The target is an antibiotic biosynthesis monooxygenase family protein from Actinomycetes.

Target sequence: MRGGWYRVAAEFHAAGNDSGDGPGITFVNAFELPVERIEEYLPHWLGHAELISKAPGFRDNRLHRAVDADTRFQLVDIAHWDSAEAWRAAADDPSFQQRLSDSPEFAIANPALFRVAAAF

Starting binder sequence: MSREEEIEELRRRIRILEELREAARELLRRLVERSTDDDEEINRAIDSVLLAIYKLTVAIGQAKNKIKKLQ

This is the structural model for those sequences.
């Protein structure tokens, strides 16, 4: 059985961090892209993340970079939000939508939402 | 395929994707109208439709950027 290893490549945290304390919701976006194009992709992700990090209800996100070059998802963003409603409002925002339209063609996004099932 | 043929194929793809995104936005409106706090199935459907709109928006932008590079 084989697992994948990742290191944090970038992160953003909400200013003040004075949002709600509940379990919130987790947004995961797993990116398929050639390992040699990661450095070209990073500025796009950073620009998008900077915008989204100012959205109401955003808590933090971390972009994870795969340790192994043969890993399918070379980048994985894991983001935490106060609530599903906060994420929905951000996802539907015109400024956020505009930023998504600048996505490089060589990167495939696989977004999904998760709720916390267990915490230790 | 010639450059002009590739551009026309991309334009055709963009039109299809934009139509699908508009249909998804209409579905989203209908789901939100019917949503209550306790209806997990409708709320889950709302989340799924927003994720689909996310992916369609990315695909449309990528196709438009490819046209710009061919011109």
């Amino acid at each position: 059985m084989r697992g994948g290893w990742y290191r944090v490549a970038a992160e953003f945290h909400a200013a003040g961090n004075d949002s709600g304390d509940g379990p919130g919701i987790t947004f995961v976006n797993a990116f398929e892209l050639p390992v040699e194009r990661i450095e070209e992709y990073l500025p796009h992700w950073l620009g998008h993340a900077e915008l989204i990090s100012k959205a109401p209800g955003f808590r933090d996100n971390r972009l994870h970079r795969a340790v192994d070059a043969d890993t399918r998802f070379q980048l994985v963003d894991i983001a935490h939000w106060d609530s599903a409603e906060a994420w929905r409002a951000a996802a539907d925002d015109p400024s956020f939508q505009q930023r998504l339209s600048d996505s490089p063609e060589f990167a495939i996004a696989n977004p999904a939402l998760f709720r916390v099932a267990a915490a230790f | 395929m010639s450059r002009e043929e590739e551009i026309e194929e991309l334009r055709r793809r963009i039109r299809i994707l934009e139509e699908l995104r508009e249909a998804a936005r209409e579905l989203l409106r209908r789901l939100v109208e019917r949503s209550t706090d306790d209806d997990e199935e409708i709320n889950r459907a709302i989340d799924s439709v927003l994720l689909a709109i996310y992916k369609l928006t990315v695909a449309i932008g990528q196709a438009k950027n490819k046209i710009k590079k061919l011109q």

Every structure here, and every verdict on whether a change helps or hurts binding, is computed rather than measured.

The first mutant carries three swaps in the binder's second helix: p.Leu50Val, p.Lys55Tyr and p.Gly61Asn. In the starting design, Leu50 lies against the target's Trp87 and Arg88, Lys55 rests on the target's Pro111, and Gly61 only grazes the target's Ser101. The mutant comes out far behind in the prediction, so the starting design remains the current lead. The model no longer places the binder reliably, so there are no new contacts to read. Valine is smaller than leucine and may fill the space by Trp87 less well, but the three swaps cannot be separated.

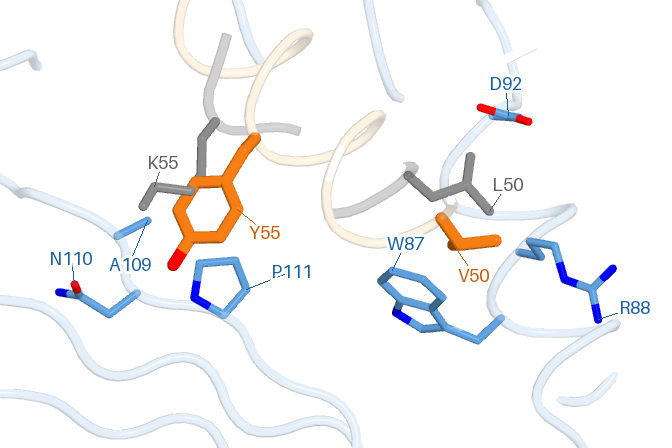
Close-up of p.Leu50Val and p.Lys55Tyr near the target's Trp87, Arg88, Asp92 and Pro111, with the old side chains gray, the new ones orange and the target's residues blue. The close-ups each come from a single predicted structure, whose polar contacts are dashed; the description keeps to bonds found in a majority of the models.

The next mutant pairs p.Leu51Glu with p.Tyr54Ala, again in the second helix. Leu51 touches the target's Trp87, Pro111 and Ala112. Tyr54 nestles among the target's Phe27, Phe96, Leu100 and Pro111 and hydrogen-bonds to its Asn29. By the model, this mutant is much less likely to bind, and the current lead stands. No trustworthy interface is predicted. The likely reason is that a charged glutamate and a small alanine replace two large side chains facing a mostly nonpolar surface, though the share of each is unknown.

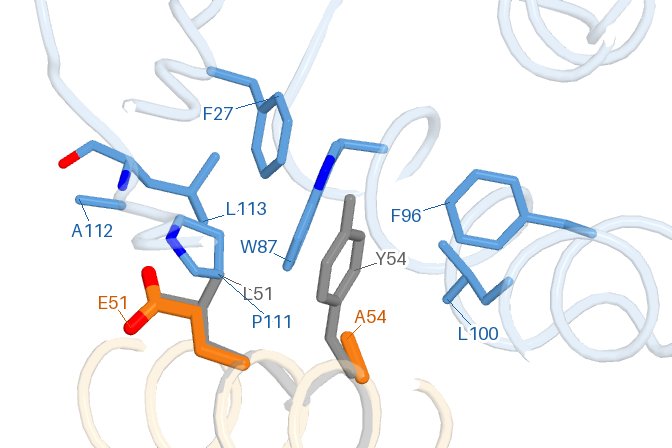
Close-up of p.Leu51Glu and p.Tyr54Ala, laid onto the earlier design's pose, beside the target's Phe27, Trp87, Phe96, Leu100 and Pro111.

A single swap follows in the binder's first helix, p.Val32Lys. Val32 has no steady contact with the target. The mutant outperforms the current lead in silico and replaces it. Lys32 now forms a salt bridge with the target's Asp92. Elsewhere, the binder's Leu50 gains contact with Asp92, Asn65 hydrogen-bonds to the backbone of the target's Ser103, and Lys69 comes near the target's Arg37, a pairing of like charges. The new attraction between lysine and aspartate probably accounts for the gain.

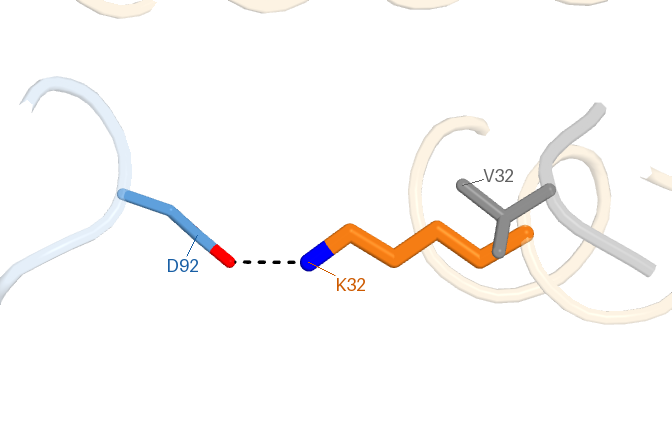
Close-up of p.Val32Lys and the target's Asp92.

Next come p.Asn43Ser and p.Val58Ala, both in the second helix. Asn43 sits against the target's Arg88, and Val58 against the target's Leu100. The mutant comes out behind in the prediction, and the current lead is kept. Ser43 now only brushes Arg88, while Ala58 makes slight contact with Leu100 and Ser103. Both new side chains are smaller, so lost contact area is a reasonable explanation, but the result belongs to the pair.

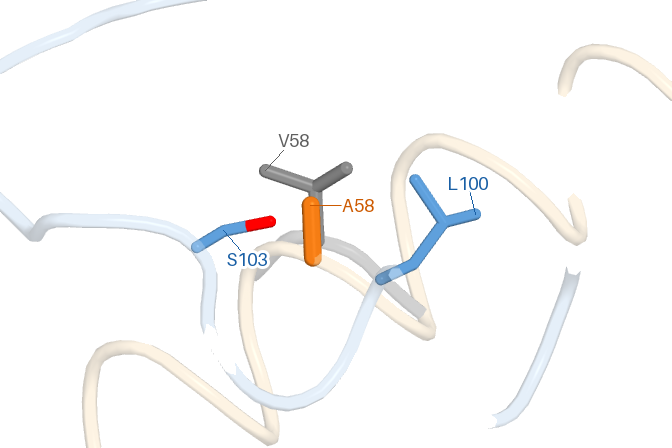
Close-up of p.Val58Ala near the target's Leu100 and Ser103.

The following mutant joins p.Thr57Leu and p.Gln62Arg, farther along the same helix. Thr57 touches the target's Leu100. Gln62 lies along the loop at Ser103, Pro104 and Glu105, and its side chain hydrogen-bonds to the backbone of Pro104 and Ala107. This mutant is more likely to bind, by the model, and becomes the current lead. Leu57 reaches both Gln97 and Leu100. Arg62 meets Ser103, Glu105, Ala107 and Ile108 and bonds to the backbone of Glu105 and Ala107, while the binder's Val58 gains Ala109. Greasier contact at Leu100 and a positive charge near Glu105 both plausibly help, but the two are not yet separated.

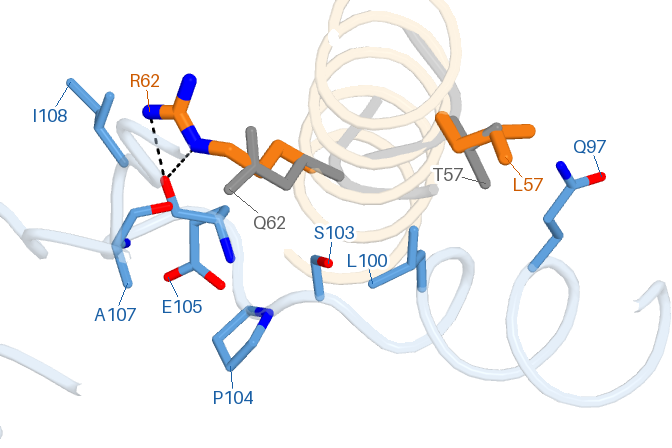
Close-up of p.Thr57Leu and p.Gln62Arg along the target's Gln97, Leu100, Ser103, Glu105, Ala107 and Ile108.

Three second-helix swaps come next: p.Asp47Arg, p.Lys55Glu and p.Gly61Ala. Asp47 forms a salt bridge with the target's Arg88 and also touches Trp87 and Leu113. Lys55 rests on Pro111, and Gly61 lightly meets Leu100, Ser101 and Ser103. The mutant underperforms in silico by a wide margin, leaving the current lead in place. Its interface cannot be modelled with confidence. Putting arginine where aspartate had faced Arg88 probably trades attraction for repulsion, although the other two swaps may contribute.

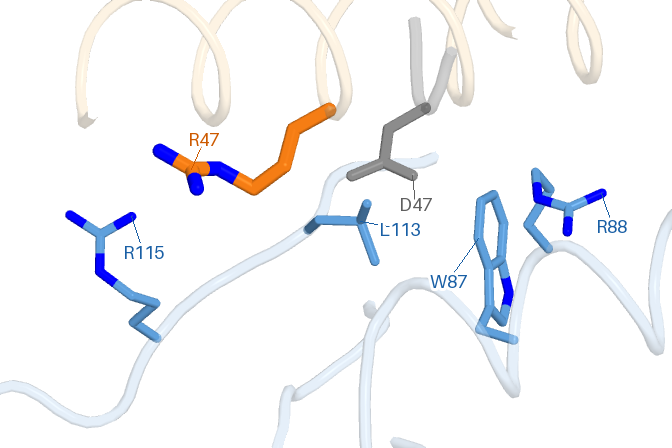
Close-up of p.Asp47Arg near the target's Trp87, Arg88, Leu113 and Arg115.

Now p.Leu57Arg is combined with p.Lys69Asn, near the end of the second helix. Leu57 covers the target's Gln97 and Leu100. Lys69 forms a salt bridge with the target's Glu105 while lying close to the like-charged Arg37. The mutant falls far behind in the prediction, and the current lead does not change. The model offers no dependable placement for it. A charged arginine is a poor match for Leu100, which may be the main problem, but losing the lysine could matter too.

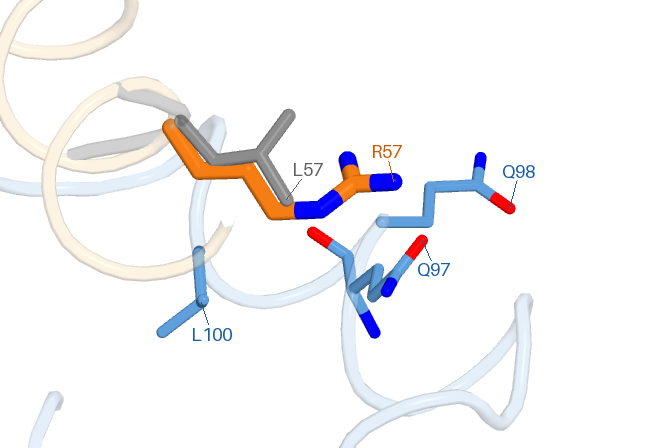
Close-up of p.Leu57Arg, laid onto the earlier design's pose, by the target's Gln97, Gln98 and Leu100.

A lone swap, p.Arg62Tyr, tests the loop-facing position. Arg62 touches Ser103, Glu105, Ala107 and Ile108, and its side chain hydrogen-bonds to the backbone of Glu105 and Ala107. By the model, the mutant is far less likely to bind, so Arg62 stays in the current lead. Tyr62 still makes many contacts: it lies against Ser103, Pro104, Glu105 and Ala107 and bonds to the backbone of Ala107 and Ala109. Ile108 is lost, as is Val58's contact with Ala109. Tyrosine lacks arginine's positive charge beside Glu105, which may explain part of the large drop.

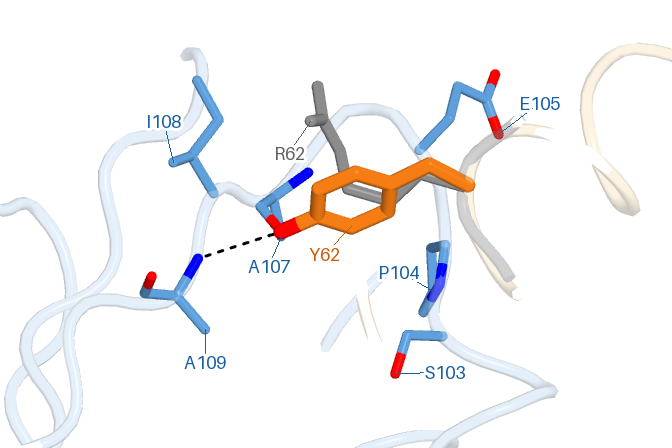
Close-up of p.Arg62Tyr at the target's Ser103, Pro104, Glu105, Ala107, Ile108 and Ala109.

Another lone swap, p.Leu57Thr, restores the starting residue at position 57. Leu57 contacts the target's Gln97 and Leu100. The mutant comes out behind in the prediction, and the current lead keeps its leucine. Thr57 holds on to Leu100 but gives up Gln97. Threonine is smaller and more polar, so it probably covers this patch less well. Because nothing else changes, the result supports leucine itself at this position.

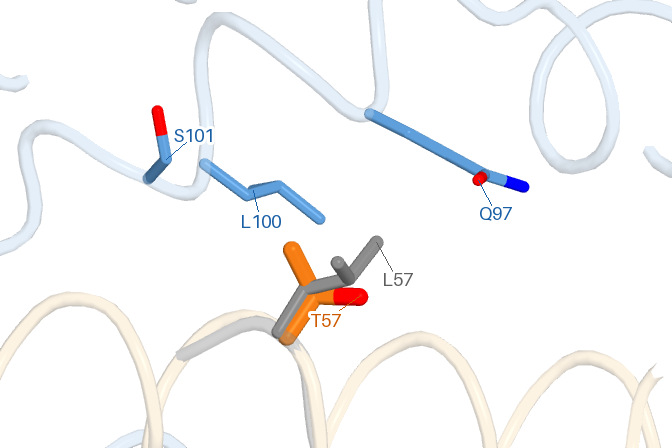
Close-up of p.Leu57Thr near the target's Gln97, Leu100 and Ser101.

The next mutant has p.Leu50Ile and p.Lys66Pro in the second helix. Leu50 touches the target's Trp87, Arg88, Ala91 and Asp92, while Lys66 lies by Glu105. The mutant underperforms in silico, and heavily; the current lead survives. Ile50 keeps Trp87 and Arg88 but loses Ala91 and Asp92, and Pro66 still meets Glu105. Proline fits poorly within a helix and also removes lysine's charge, so it is a likely culprit, though not an isolated one.

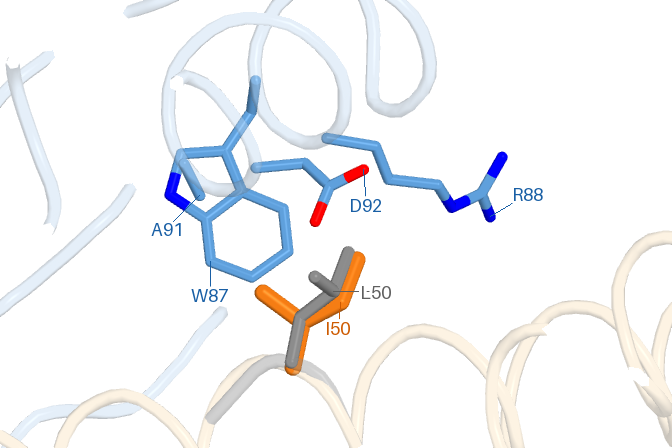
Close-up of p.Leu50Ile against the target's Trp87, Arg88, Ala91 and Asp92.

Position 47 returns in p.Asp47Ser, together with p.Lys55Arg. Asp47 has its salt bridge with Arg88 and contacts with Trp87 and Leu113; Lys55 sits on Pro111. This mutant comes out ahead in the prediction and becomes the current lead. Ser47 exchanges the salt bridge for a hydrogen bond to Arg88, which it also touches, and Arg55 keeps Pro111. The binder's Lys69 gains contact with Glu105. These contacts do not clearly explain the improvement, since a salt bridge has been given up, and the credit cannot be divided between the swaps.

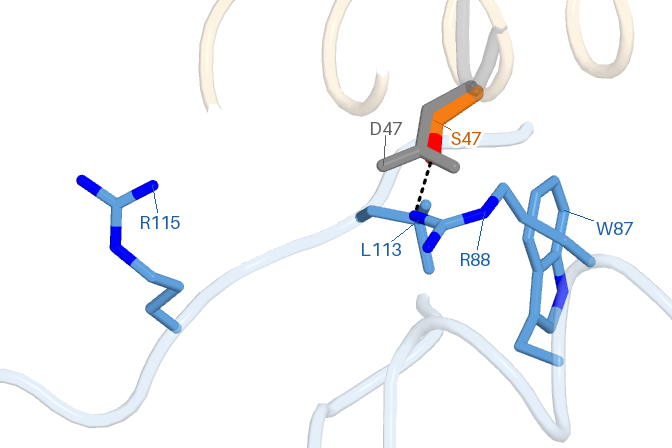
Close-up of p.Asp47Ser near the target's Trp87, Arg88, Leu113 and Arg115.

Then come p.Arg44Asp and p.Ile46Gln, early in the second helix. Arg44 lies close to the target's Arg115, like charge facing like, and Ile46 rests on Arg88. The mutant draws level with the current lead in the prediction, and the lead is retained. Asp44 forms a salt bridge with Arg115, but Gln46 scarcely meets Arg88. Asn43 loses its side-chain packing there, while its backbone gains a hydrogen bond to Arg88. The better charge pairing may be offset by the weaker contact at position 46.

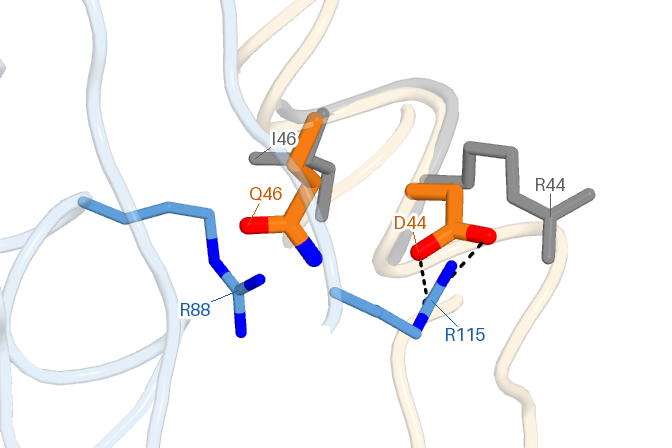
Close-up of p.Arg44Asp and p.Ile46Gln with the target's Arg88 and Arg115.

The next three swaps are p.Glu40Ser, p.Asn43Phe and p.Arg62Gln. Glu40 has no lasting contact with the target, Asn43 lies against Arg88, and Arg62 touches Glu105 and Ile108 while bonding to the backbone of Glu105 and Ala107. The mutant is far less likely to bind, by the model, and the current lead remains. Ser40 is also without contact. Phe43 stays on Arg88 and adds a hydrogen bond from its backbone. Gln62 returns to Ser103, Pro104 and Glu105, bonding to the backbone of Pro104 and Ala107. Elsewhere, Tyr54 loses Phe27, Val58 loses Ala109 and Lys66 loses Glu105. Removing arginine's charge near Glu105 may contribute, but the swaps are not separated.

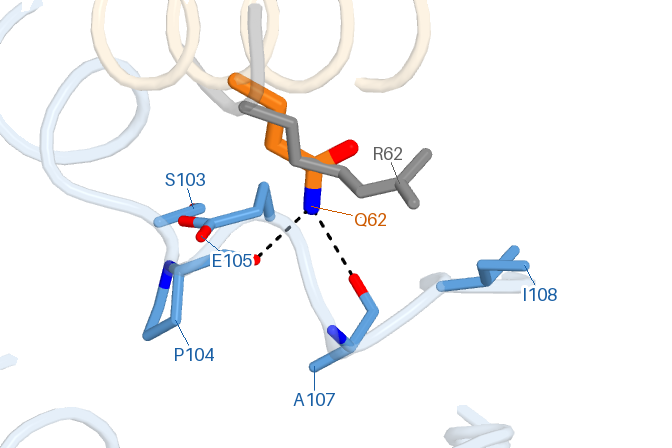
Close-up of p.Arg62Gln along the target's Ser103, Pro104, Glu105, Ala107 and Ile108.

Two more second-helix swaps follow, p.Arg55Pro and p.Val58Met. Arg55 sits on Pro111 and Val58 on Ala109. The mutant lands far behind in the prediction, so neither swap is adopted. Yet Met58 reaches Phe31, Leu100, Ser103, Ala107 and Ala109, and Pro55 still touches Pro111. Leu51 and Tyr54 also gain neighbors, whereas Arg62 and Lys66 lose some of theirs around Glu105 and Ile108. The contact changes alone do not explain so large a drop; a proline in mid-helix is a plausible cause.

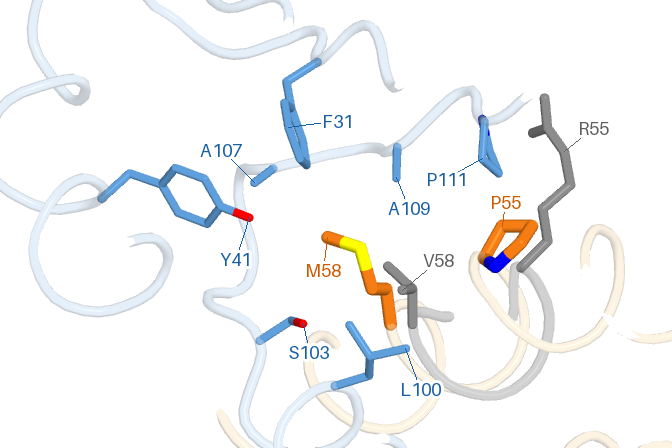
Close-up of p.Arg55Pro and p.Val58Met near the target's Phe31, Tyr41, Leu100, Ala107, Ala109 and Pro111.

A single swap, p.Asn43His, revisits the neighbor of Arg88. Asn43 lies against that target residue. The mutant is neither more nor less likely to bind, by the model, and the current lead stays as it is. His43 rests on Arg88 just as asparagine did, and this preserved contact fits the unchanged prediction.

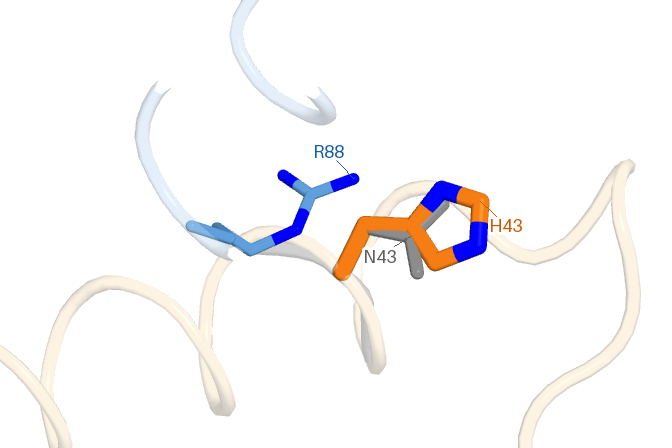
Close-up of p.Asn43His beside the target's Arg88.

Next, p.Arg21Phe in the first helix joins p.Ile53Leu and p.Tyr54Phe in the second. Arg21 and Ile53 merely skim the target's Gln97. Tyr54 contacts Phe27, Leu100 and Pro111 and hydrogen-bonds to Asn29. The mutant underperforms in silico, and the current lead holds. Phe21 and Leu53 still only skim Gln97; Phe54 keeps its three nonpolar neighbors but loses the hydrogen bond. Leu51 gains Leu113, Lys66 loses Glu105, and the binder's Asp37 moves close to the target's Glu85. That approach of two negative charges may count against the mutant, but no one swap can be blamed.

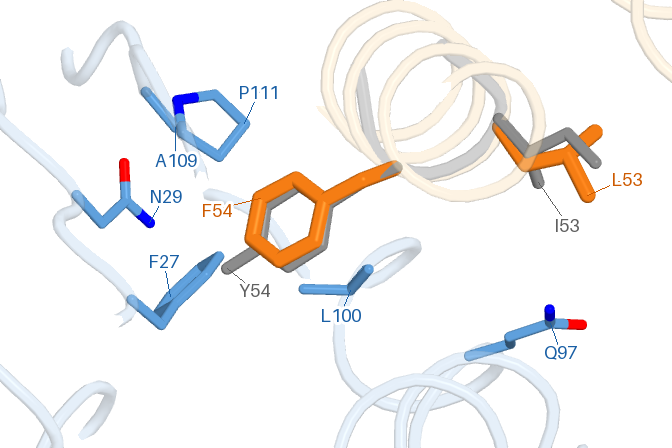
Close-up of p.Ile53Leu and p.Tyr54Phe near the target's Phe27, Asn29, Gln97, Leu100 and Pro111.

The following mutant combines p.Leu27Arg in the first helix with p.Asn43His and p.Arg44Asp in the second. Leu27 has no steady contact with the target, Asn43 lies against Arg88, and Arg44 is near the like-charged Arg115. The mutant outperforms the current lead in silico and takes its place. Arg27 still has no steady contact and His43 remains on Arg88, while Asp44 forms a salt bridge with Arg115. Replacing repulsion with attraction at Arg115 is the clearest likely reason, though the gain belongs to the combination.

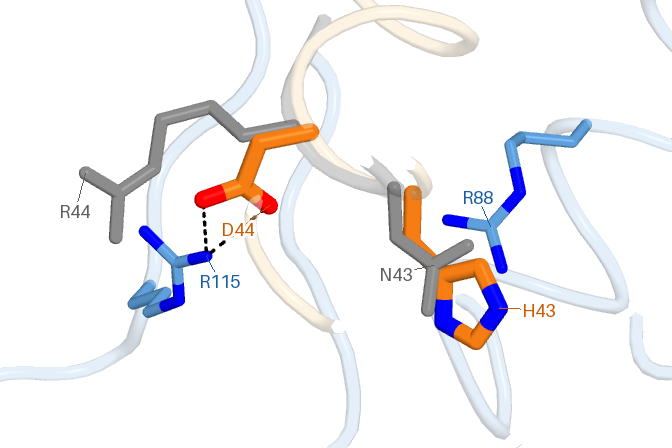
Close-up of p.Asn43His and p.Arg44Asp with the target's Arg88 and Arg115.

Position 54 is then changed alone, by p.Tyr54Leu. Tyr54 touches Phe27, Phe96, Leu100 and Pro111 and hydrogen-bonds to Asn29. The mutant ties with the current lead in the prediction, and the lead keeps its tyrosine. Leu54 retains only Phe96, and Val58 loses Ala109. So many lost contacts would suggest a penalty, and the contacts do not explain its absence; leucine does at least remain nonpolar, as this pocket seems to prefer.

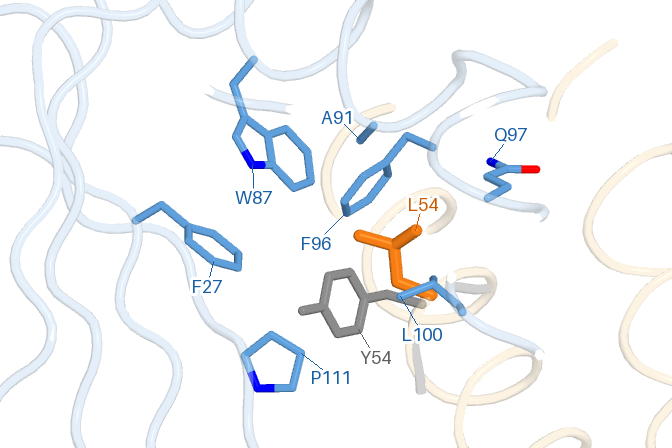
Close-up of p.Tyr54Leu among the target's Phe27, Phe96, Leu100 and Pro111.

At the same position, p.Tyr54Arg is also tried alone. The tyrosine it replaces has the same four packing partners and the same hydrogen bond to Asn29. This mutant falls far behind in the prediction, and the current lead is unchanged. The model finds no reliable arrangement for it. A positive charge among Phe27, Phe96, Leu100 and Pro111 is probably hard to accommodate.

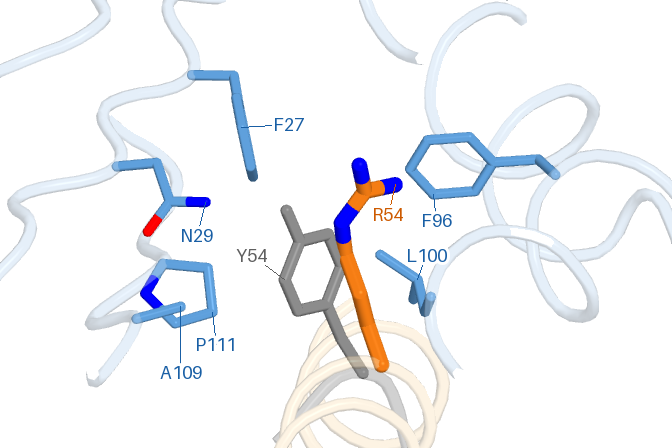
Close-up of p.Tyr54Arg, laid onto the earlier design's pose, near the target's Phe27, Asn29, Phe96, Leu100 and Pro111.

The overall best is therefore the mutant with p.Leu27Arg, p.Asn43His and p.Arg44Asp, which also carries the earlier p.Val32Lys, p.Asp47Ser, p.Lys55Arg, p.Thr57Leu and p.Gln62Arg. It comes out far ahead of the starting design in the prediction, with a confidently modelled interface.

Final binder sequence: MSREEEIEELRRRIRILEELREAARERLRRLKERSTDDDEEIHDAISSVLLAIYRLLVAIGRAKNKIKKLQ

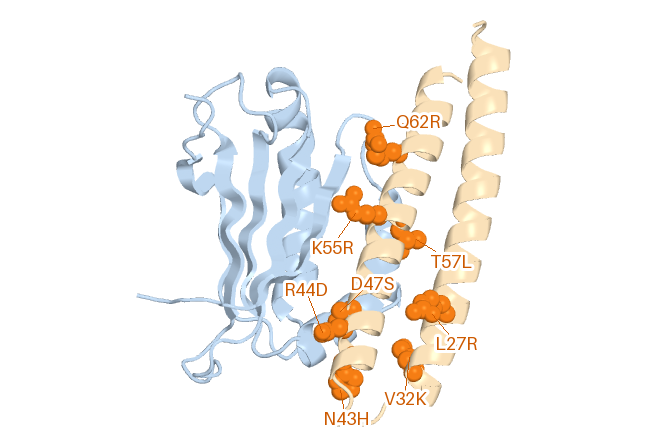
The whole final complex, with the target pale blue, the binder pale orange and the side chains that differ from the start shown as orange spheres.

For this target, the predictions favor a second helix with a nonpolar face and well-matched charges around it. At its center, Leu50, Leu51, Tyr54, Leu57 and Val58 cover the target's Trp87, Phe27, Phe96, Leu100 and Pro111. Leucine at 57 has the clearest support, because threonine alone is predicted to be worse. Position 54 appears to accept leucine as well as tyrosine, so the hydrogen bond to Asn29 looks dispensable, but arginine there is strongly disfavored. Changes at 50, 51 and 58 also fared poorly, though always alongside other swaps.

Around that center, charge matters. Lysine at 32, facing Asp92, is supported on its own. Arginine at 62, beside Glu105 and the neighboring loop backbone, is clearly preferred to tyrosine; its advantage over glutamine is seen only in combinations. Aspartate at 44 suits Arg115, and serine at 47 suits Arg88, but both arrived with other swaps. Position 43 seems to tolerate asparagine or histidine equally.

The predictions advise against charged side chains in the nonpolar center, against a positive charge at 47 facing Arg88, and, more tentatively, against proline at 55 or 66 within the helix. Gly61 is best left alone for now, since both mutants that changed it did badly, though never by that swap alone.